# Mutating a minibinder against flavodoxin

The target is a flavodoxin from Campylobacterales: MKIALLYGSTHGTTKKIVKKLSDYISFEYDIFNVKDISISTFLLDYELLFFICPTYGDEELQEDMEEFLKYFKFDLTSKKYVICETGNYYGYDNFEFGAKKIIDWHLKNLGATEYYKGFSLDTLPRIDWQSFKKWLDKLNFRIINA

The starting design is a 64-residue minibinder: QEMNEDDYSEAELAELDELARILMPKFAKNPKIFGMTKEELDSMLARGDIPALRELLARVRAAE

Predicted starting complex, target first:
Amino acid sequence: MKIALLYGSTHGTTKKIVKKLSDYISFEYDIFNVKDISISTFLLDYELLFFICPTYGDEELQEDMEEFLKYFKFDLTSKKYVICETGNYYGYDNFEFGAKKIIDWHLKNLGATEYYKGFSLDTLPRIDWQSFKKWLDKLNFRIINA
Amino acid sequence: QEMNEDDYSEAELAELDELARILMPKFAKNPKIFGMTKEELDSMLARGDIPALRELLARVRAAE
């Protein structure tokens, strides 16, 4: 399975998480910061799009990812995705808007199918590495056994 | 600006997590009584200043 990891990061926390990802997973992937993508048609060569992106306090998508999605509007039939959002979800009963929901809506509208359940990774007061590892272990098992 | 977890005991880290669990929903419900922005609260949490967070919680509860 050819996998692209696509991330947006303003404050560096999501970039730290992406840099450590290889410590938790064994599948191969290509990494792209979406701010560095000007022509995105090459992403159509990938089978799985793995998004990692922060949700900000106003339930807003990180600005580079928002800009990327304006131009990432191809037919994604047969493509799969999985989304990890990063932010502050601790103690919220209902979180209706965020990077995960926005990206999910965009990709589904283009015909893509969710490969695995998305994840909301708490980064405040500190990054919840233990919960992230648990979710990644299951994703890794699914990919390796695909 | 971020805390170093190695400077904290397990009990302190657990208290920090609990303070965040209490403060964050209260901010979402009524941010005006905090007297700060979401970004300022996030910074306070990221610094891990437990005495300041205890004081904030007491102030917020008194204003409710």
């Amino acid at each position: 399975m050819k996998i692209a990891l696509l991330y947006g990061s303003t404050h560096g926390t999501t970039k730290k998480i992406v840099k450590k990802l290889s410590d938790y997973i064994s599948f191969e992937y290509d990494i792209f910061n979406v701010k560095d993508i000007s022509i995105s048609t090459f992403l159509l060569d990938y089978e799985l799009l793995f998004f990692i992106c922060p949700t900000y306090g106003d339930e807003e998508l990180q600005e580079d990812m928002e800009e990327f999605l304006k131009y990432f509007k191809f037919d994604l039939t047969s493509k799969k995705y999985v989304i990890c959002e990063t932010g502050n979800y601790y103690g919220y009963d209902n979180f209706e808007f965020g990077a995960k929901k926005i990206i999910d809506w965009h990709l589904k509208n283009l015909g893509a199918t969710e490969y695995y359940k998305g994840f909301s990774l708490d980064t405040l007061p500190r990054i919840d590495w233990q919960s992230f590892k648990k979710w990644l272990d299951k994703l890794n098992f699914r990919i390796i056994n695909a | 600006q971020e805390m170093n977890e190695d400077d904290y005991s397990e009990a302190e880290l657990a208290e920090l997590d609990e303070l965040a669990r209490i403060l964050m929903p209260k901010f979402a419900k009524n941010p005006k009584i905090f007297g700060m922005t979401k970004e300022e609260l996030d910074s306070m949490l990221a610094r891990g200043d437990i005495p300041a967070l205890r004081e904030l919680l007491a102030r917020v509860r008194a204003a409710e």

The site consists mostly of two target loops. One carries Asn88, Tyr90 and Tyr92, and the other Leu124, Pro125 and Arg126, with the acidic Asp122 and Asp128 on either side. The binder meets this mix of rings and charges with its N-terminal loop and first two helices.

All structures and outcomes here are computed, so any statement about binding reflects a prediction and not a measurement. Every mutation is in the binder, and each mutant is compared with the reference, meaning the best design so far.

## Mutant 1

Changing methionine 24 to phenylalanine leaves the ranking about the same. In the binder's first helix, Met24 lies against the target's Asn88, Tyr90, Tyr92 and Leu124. The ring keeps all but Tyr90, while binder Met3 picks up target Pro125. Exchanging one hydrophobe for another seems to gain little here.

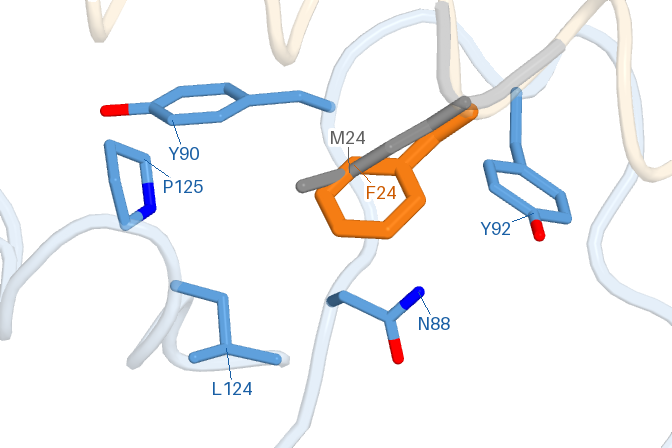
Methionine 24 to phenylalanine near target Asn88, Tyr90, Tyr92 and Leu124, with the old side chain gray, the new one orange and target residues blue. Throughout, dashed lines are the polar contacts of just the one model drawn; the text counts only contacts that most of the models share.

## Mutant 2

With arginine 21 to tryptophan and alanine 28 to methionine, the design ranks far worse. In the reference, these first-helix residues hydrogen-bond to target Tyr90 and touch target Tyr92, respectively. The mutant cannot be placed reliably. Added bulk is a plausible cause, but either mutation could be responsible.

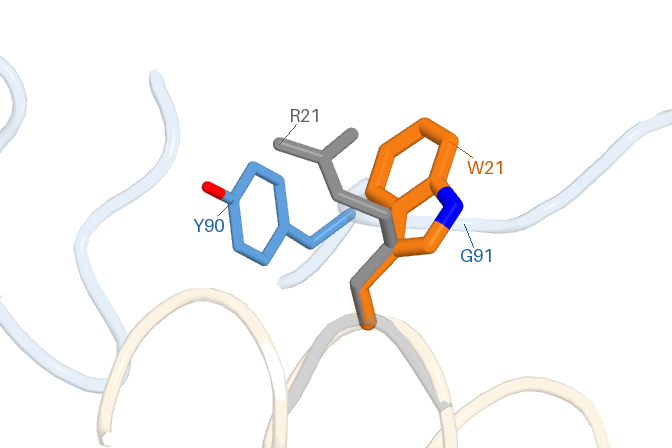
Arginine 21 to tryptophan, overlaid on the earlier pose beside target Tyr90 and Gly91.

## Mutant 3

Trimming methionine 3 to alanine ranks worse. Met3, in the N-terminal loop, rests against the target's Arg126, and a methyl group probably cannot cover the same surface. The binding mode becomes uncertain, so that explanation is tentative.

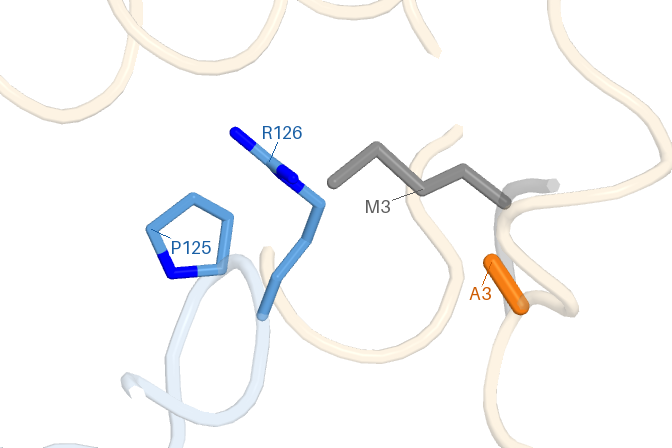
Methionine 3 to alanine near target Pro125 and Arg126.

## Mutant 4

Methionine 24 to lysine ranks better and becomes the reference. Where methionine offered only packing, lysine forms a salt bridge with target Asp122 and hydrogen-bonds to the backbone of Tyr89 and Leu124, while still touching Tyr90. Its long chain and charged tip appear to suit a spot where polar groups lie among hydrophobic ones.

Binder Phe27, Lys38 and Leu41 also gather around target Tyr90. Binder Arg21 lets go of that tyrosine, and Pro25 leaves target Gly91.

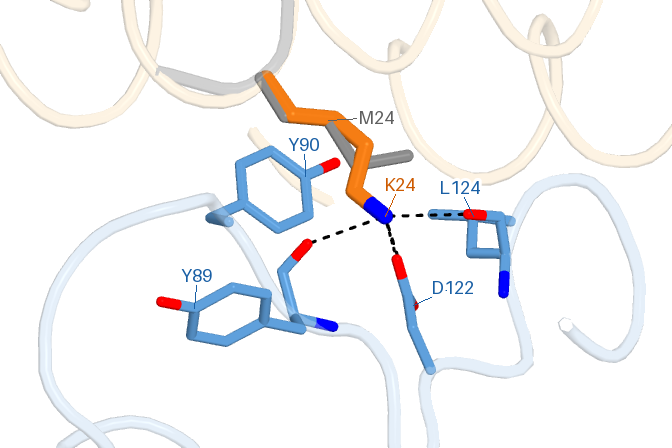
Methionine 24 to lysine near target Tyr89, Tyr90, Asp122 and Leu124, with the old binder overlaid on the new pose.

## Mutant 5

Leucine 45 to glutamine makes no real difference to the ranking. This second-helix residue keeps target Pro125 but exchanges its contact with Leu124 for a hydrogen bond to Tyr90, and binder Asp42 gains one to target Asn88. The polar gains may simply offset the lost packing.

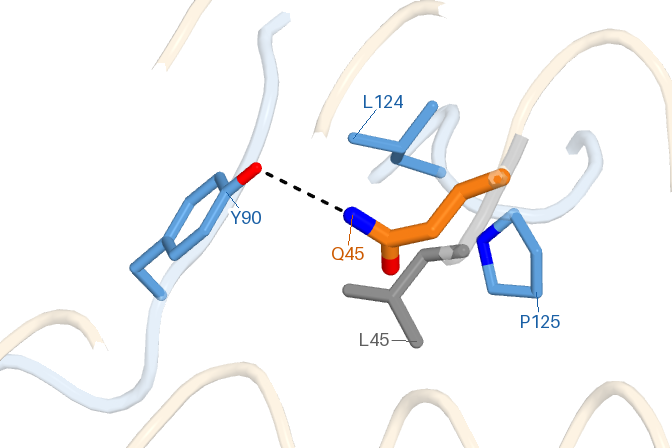
Leucine 45 to glutamine near target Tyr90, Leu124 and Pro125.

## Mutant 6

Replacing leucine 13 with tyrosine ranks far worse. Both side chains lie against target Arg126 from the first helix, but binder Glu5 now pairs with target Lys16 instead of Arg126. The larger ring may disturb the arrangement around the arginine, though the contacts hardly account for so large a drop.

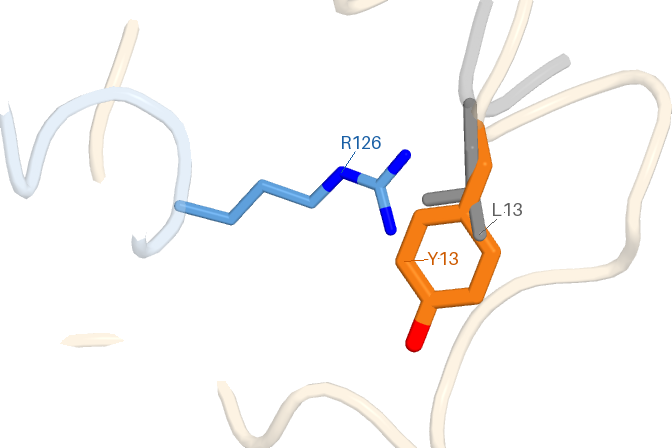
Leucine 13 to tyrosine beside target Arg126.

## Mutant 7

The mutant with lysine 24 to threonine ranks worse. Threonine hydrogen-bonds to target Asn88 and touches Tyr90 and Tyr92, but the Asp122 salt bridge and backbone hydrogen bonds are gone. The binder shifts, taking its Phe27 and Lys38 off target Tyr90. Polarity without reach or charge appears insufficient.

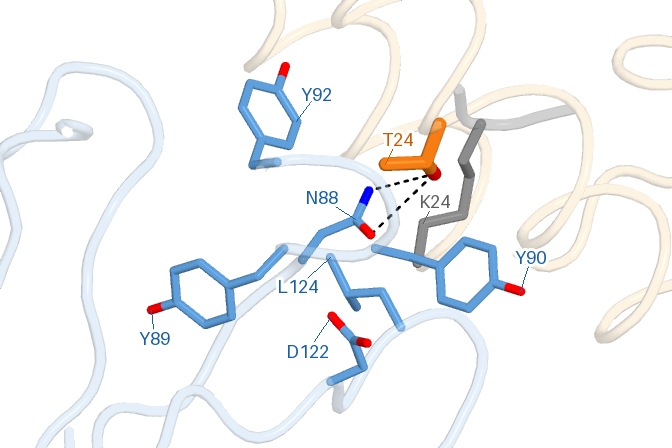
Lysine 24 to threonine near target Asn88, Tyr90, Tyr92, Asp122 and Leu124.

## Mutant 8

Aspartate 17 to asparagine ranks better and joins Lys24 in the reference. This first-helix position gives up its salt bridge with target Arg126, instead hydrogen-bonding to the Ile127 backbone and touching Asp128.

As the binder shifts, its Arg21 gains a salt bridge with target Asp128 and a hydrogen bond to Ser131. Binder Lys24 trades the target's Tyr89 backbone for Asn88, and binder Glu5 leaves Arg126. Removing a negative charge probably makes the approach to Asp128 easier.

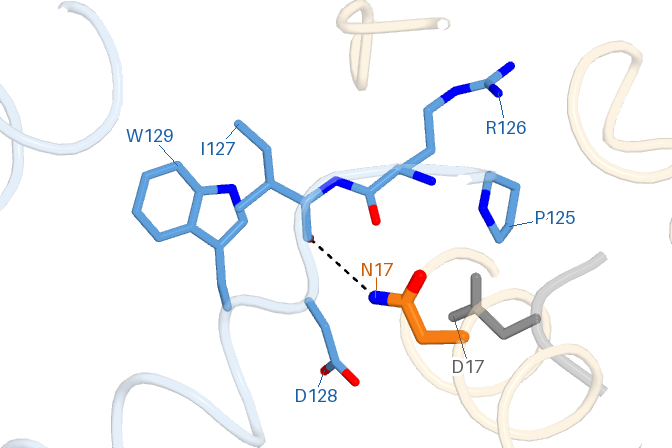
Aspartate 17 to asparagine near target Arg126, Ile127 and Asp128.

## Mutant 9

The ranking holds about level with alanine 46 to serine. This second-helix residue hydrogen-bonds to target Arg126 through its backbone, which serine does equally well. The added hydroxyl finds no new partner.

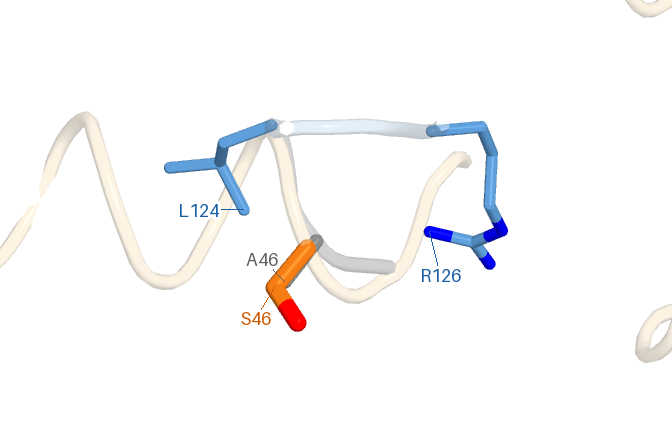
Alanine 46 to serine near target Leu124 and Arg126.

## Mutant 10

Combining methionine 3 to tyrosine with arginine 21 to glutamine ranks far worse. Met3 only grazed target Thr13, whereas Arg21 engaged target Asp128 and Ser131. Neither replacement holds a stable contact, and the shifted binder also loses packing through Leu13, Asn17 and Phe27. The missing salt bridge is a likely contributor, but the two mutations cannot be separated.

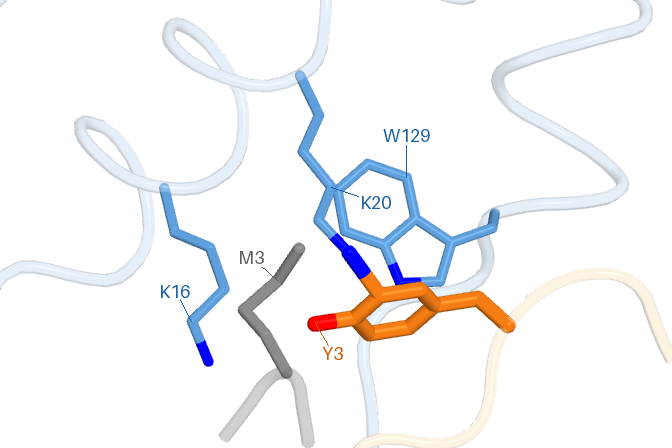
Methionine 3 to tyrosine near target Lys16, Lys20 and Trp129, with the old binder overlaid on the new pose.

## Mutant 11

Lysine 29 to methionine ranks about even with the reference. The lysine, in the first helix, has no lasting partner, while methionine reaches target Tyr92. An extra contact at the edge of the interface need not improve predicted binding.

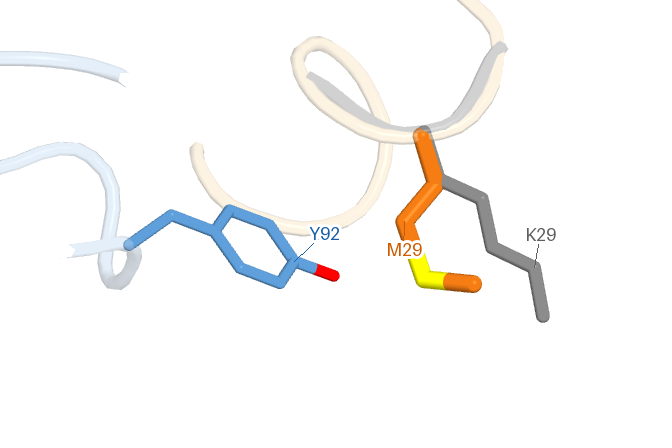
Lysine 29 to methionine beside target Tyr92.

## Mutant 12

Swapping asparagine 17 for isoleucine leaves the ranking essentially unchanged. Isoleucine still touches target Asp128 but cannot make the side-chain hydrogen bond to the Ile127 backbone, and binder Leu45 loses target Pro125. This suggests that asparagine's advantage over aspartate owes more to neutrality than to that bond.

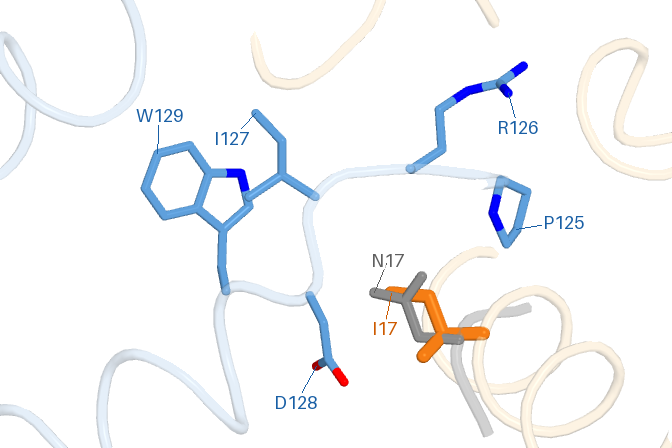
Asparagine 17 to isoleucine near target Pro125, Ile127 and Asp128.

## Mutant 13

Together, alanine 20 to methionine and lysine 24 to tyrosine rank far worse. Ala20 sat against target Pro125, a helical turn from Lys24 and its bonds to target Asn88, Asp122 and Leu124. No dependable pose emerges. Crowding at the proline, loss of the charge, or both could be responsible.

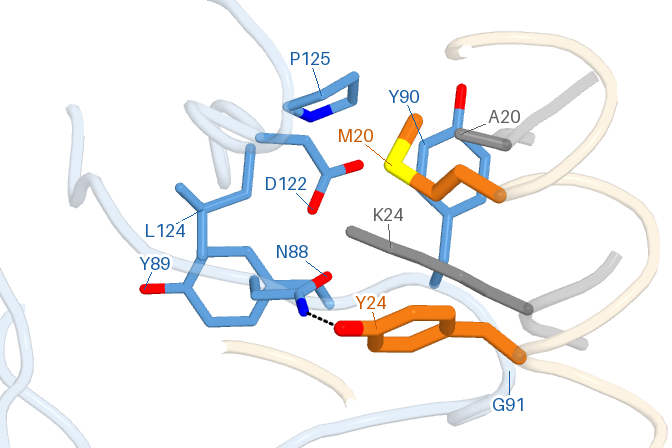
Lysine 24 to tyrosine and alanine 20 to methionine near target Asn88, Tyr90, Asp122, Leu124 and Pro125.

## Mutant 14

Leucine 41 to tyrosine ranks worse. Leucine leans on target Tyr90 from the second helix, but its replacement makes no consistent contact. The binder moves, separating its Phe27 from Tyr90 and its Arg21 from target Asp128 and Ser131. New packing by binder Leu16 and Pro25 does not compensate, and the ring may simply be too large here.

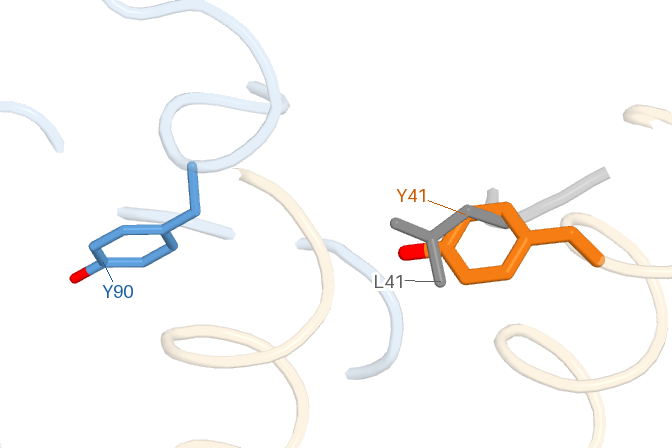
Leucine 41 to tyrosine beside target Tyr90.

## Mutant 15

A mutant carrying glutamine 1 to histidine and lysine 24 to glutamate ranks far worse. The terminal Gln1 touched target Thr123, and Lys24 paired with target Asp122. The new complex is too uncertain to read. Chemistry points to the charge reversal, although this pair alone cannot establish it.

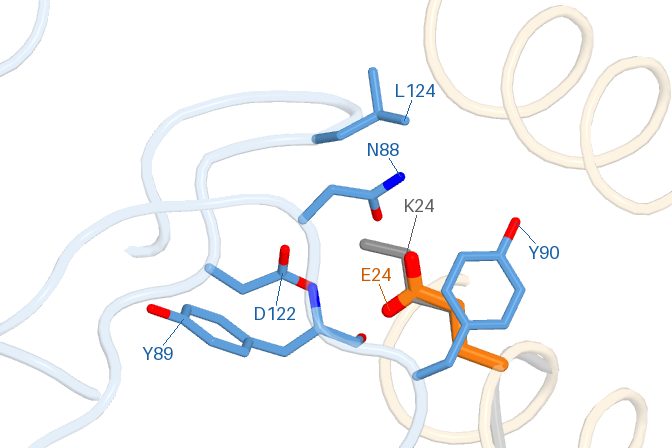
Lysine 24 to glutamate, overlaid on the earlier pose near target Asn88, Tyr90, Asp122 and Leu124.

## Mutant 16

Turning phenylalanine 27 to glutamate ranks worse. The first-helix ring sat against target Tyr90, which glutamate only brushes, and binder Asp42 loses its packing there too. A carboxylate is probably a poor substitute for a nonpolar face beside this tyrosine.

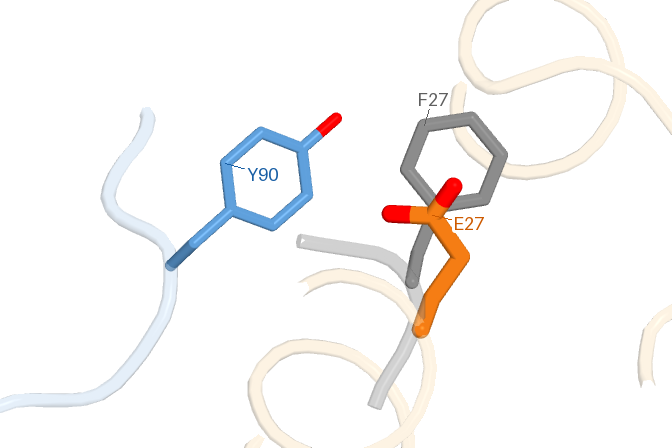
Phenylalanine 27 to glutamate beside target Tyr90.

## Mutant 17

On its own, lysine 24 to glutamate ranks far worse, again with no reliable placement. This mutation is therefore enough to produce a drop like that of mutant 15. Glutamate would face target Asp122 with a like charge, and it cannot donate the hydrogen bonds that lysine made to Asn88 and the Leu124 backbone.

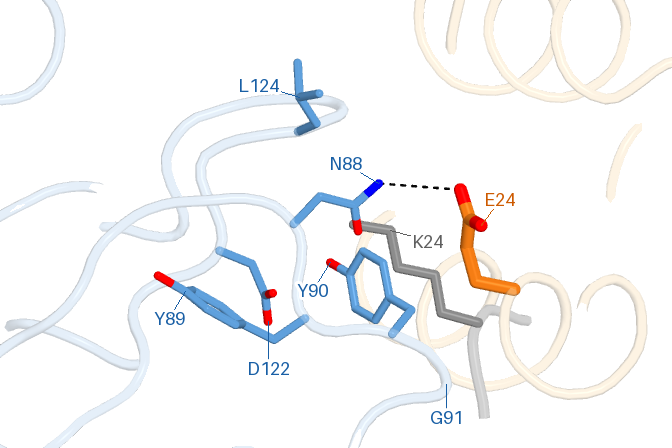
Lysine 24 to glutamate near target Asn88, Tyr90, Asp122 and Leu124.

## Mutant 18

Methionine 3 to leucine with alanine 28 to isoleucine ranks better, and both are kept. Position 3 goes from skimming target Thr13 to resting on Pro125. Isoleucine retains alanine's contact with target Tyr90 and adds Tyr92.

Binder Glu5 recovers its salt bridge with target Arg126, and Asn17 gains a hydrogen bond to that arginine, while binder Ala20 and Ala46 lose their contacts with Pro125 and Arg126, respectively. Fuller hydrophobic coverage of both loops plausibly helps, but neither mutation can be credited alone.

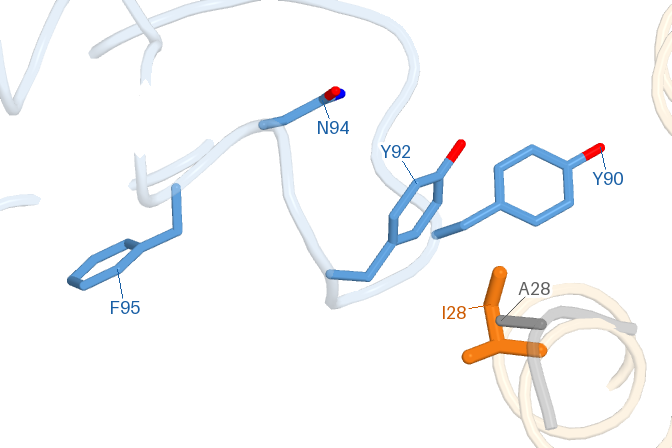
Alanine 28 to isoleucine near target Tyr90 and Tyr92.

## The final design

Mutant 18 is the best overall, ranking far better than the start with a confidently predicted interface. It carries methionine 3 to leucine, aspartate 17 to asparagine, methionine 24 to lysine and alanine 28 to isoleucine.

Its sequence is: QELNEDDYSEAELAELNELARILKPKFIKNPKIFGMTKEELDSMLARGDIPALRELLARVRAAE

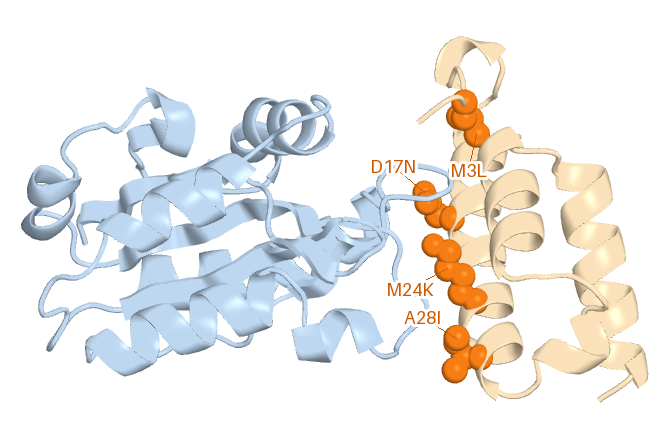
The whole final complex, with the target pale blue, the binder pale orange and side chains that differ from the start as orange spheres.

## What this target wants

The predictions most clearly favor lysine at binder position 24, long enough to reach target Asp122 and donate hydrogen bonds to Asn88 and the Leu124 backbone. Near target Asp128, they favor a neutral residue at 17, with asparagine and isoleucine about equal. Arginine at 21 supplies a complementary charge, although it is only ever mutated alongside another position.

Around target Tyr90 and Tyr92, the favored surface is hydrophobic: binder Phe27, Leu41 and, on the evidence of a paired mutation, Ile28. Binder Leu3, Leu13, Leu16 and Leu45 cover the target's Leu124 to Arg126 stretch, with binder Glu5 pairing with the arginine. Positions 29, 45 and 46 tolerate the substitutions tried without benefiting.

The predictions argue against acidic residues at 17, 24 and 27, against shortening Lys24 to threonine or position 3 to alanine, and against replacing the leucines at 13 and 41 with tyrosine. Overall, they favor well-fitted nonpolar side chains on the target's rings and positive charges that reach its aspartates.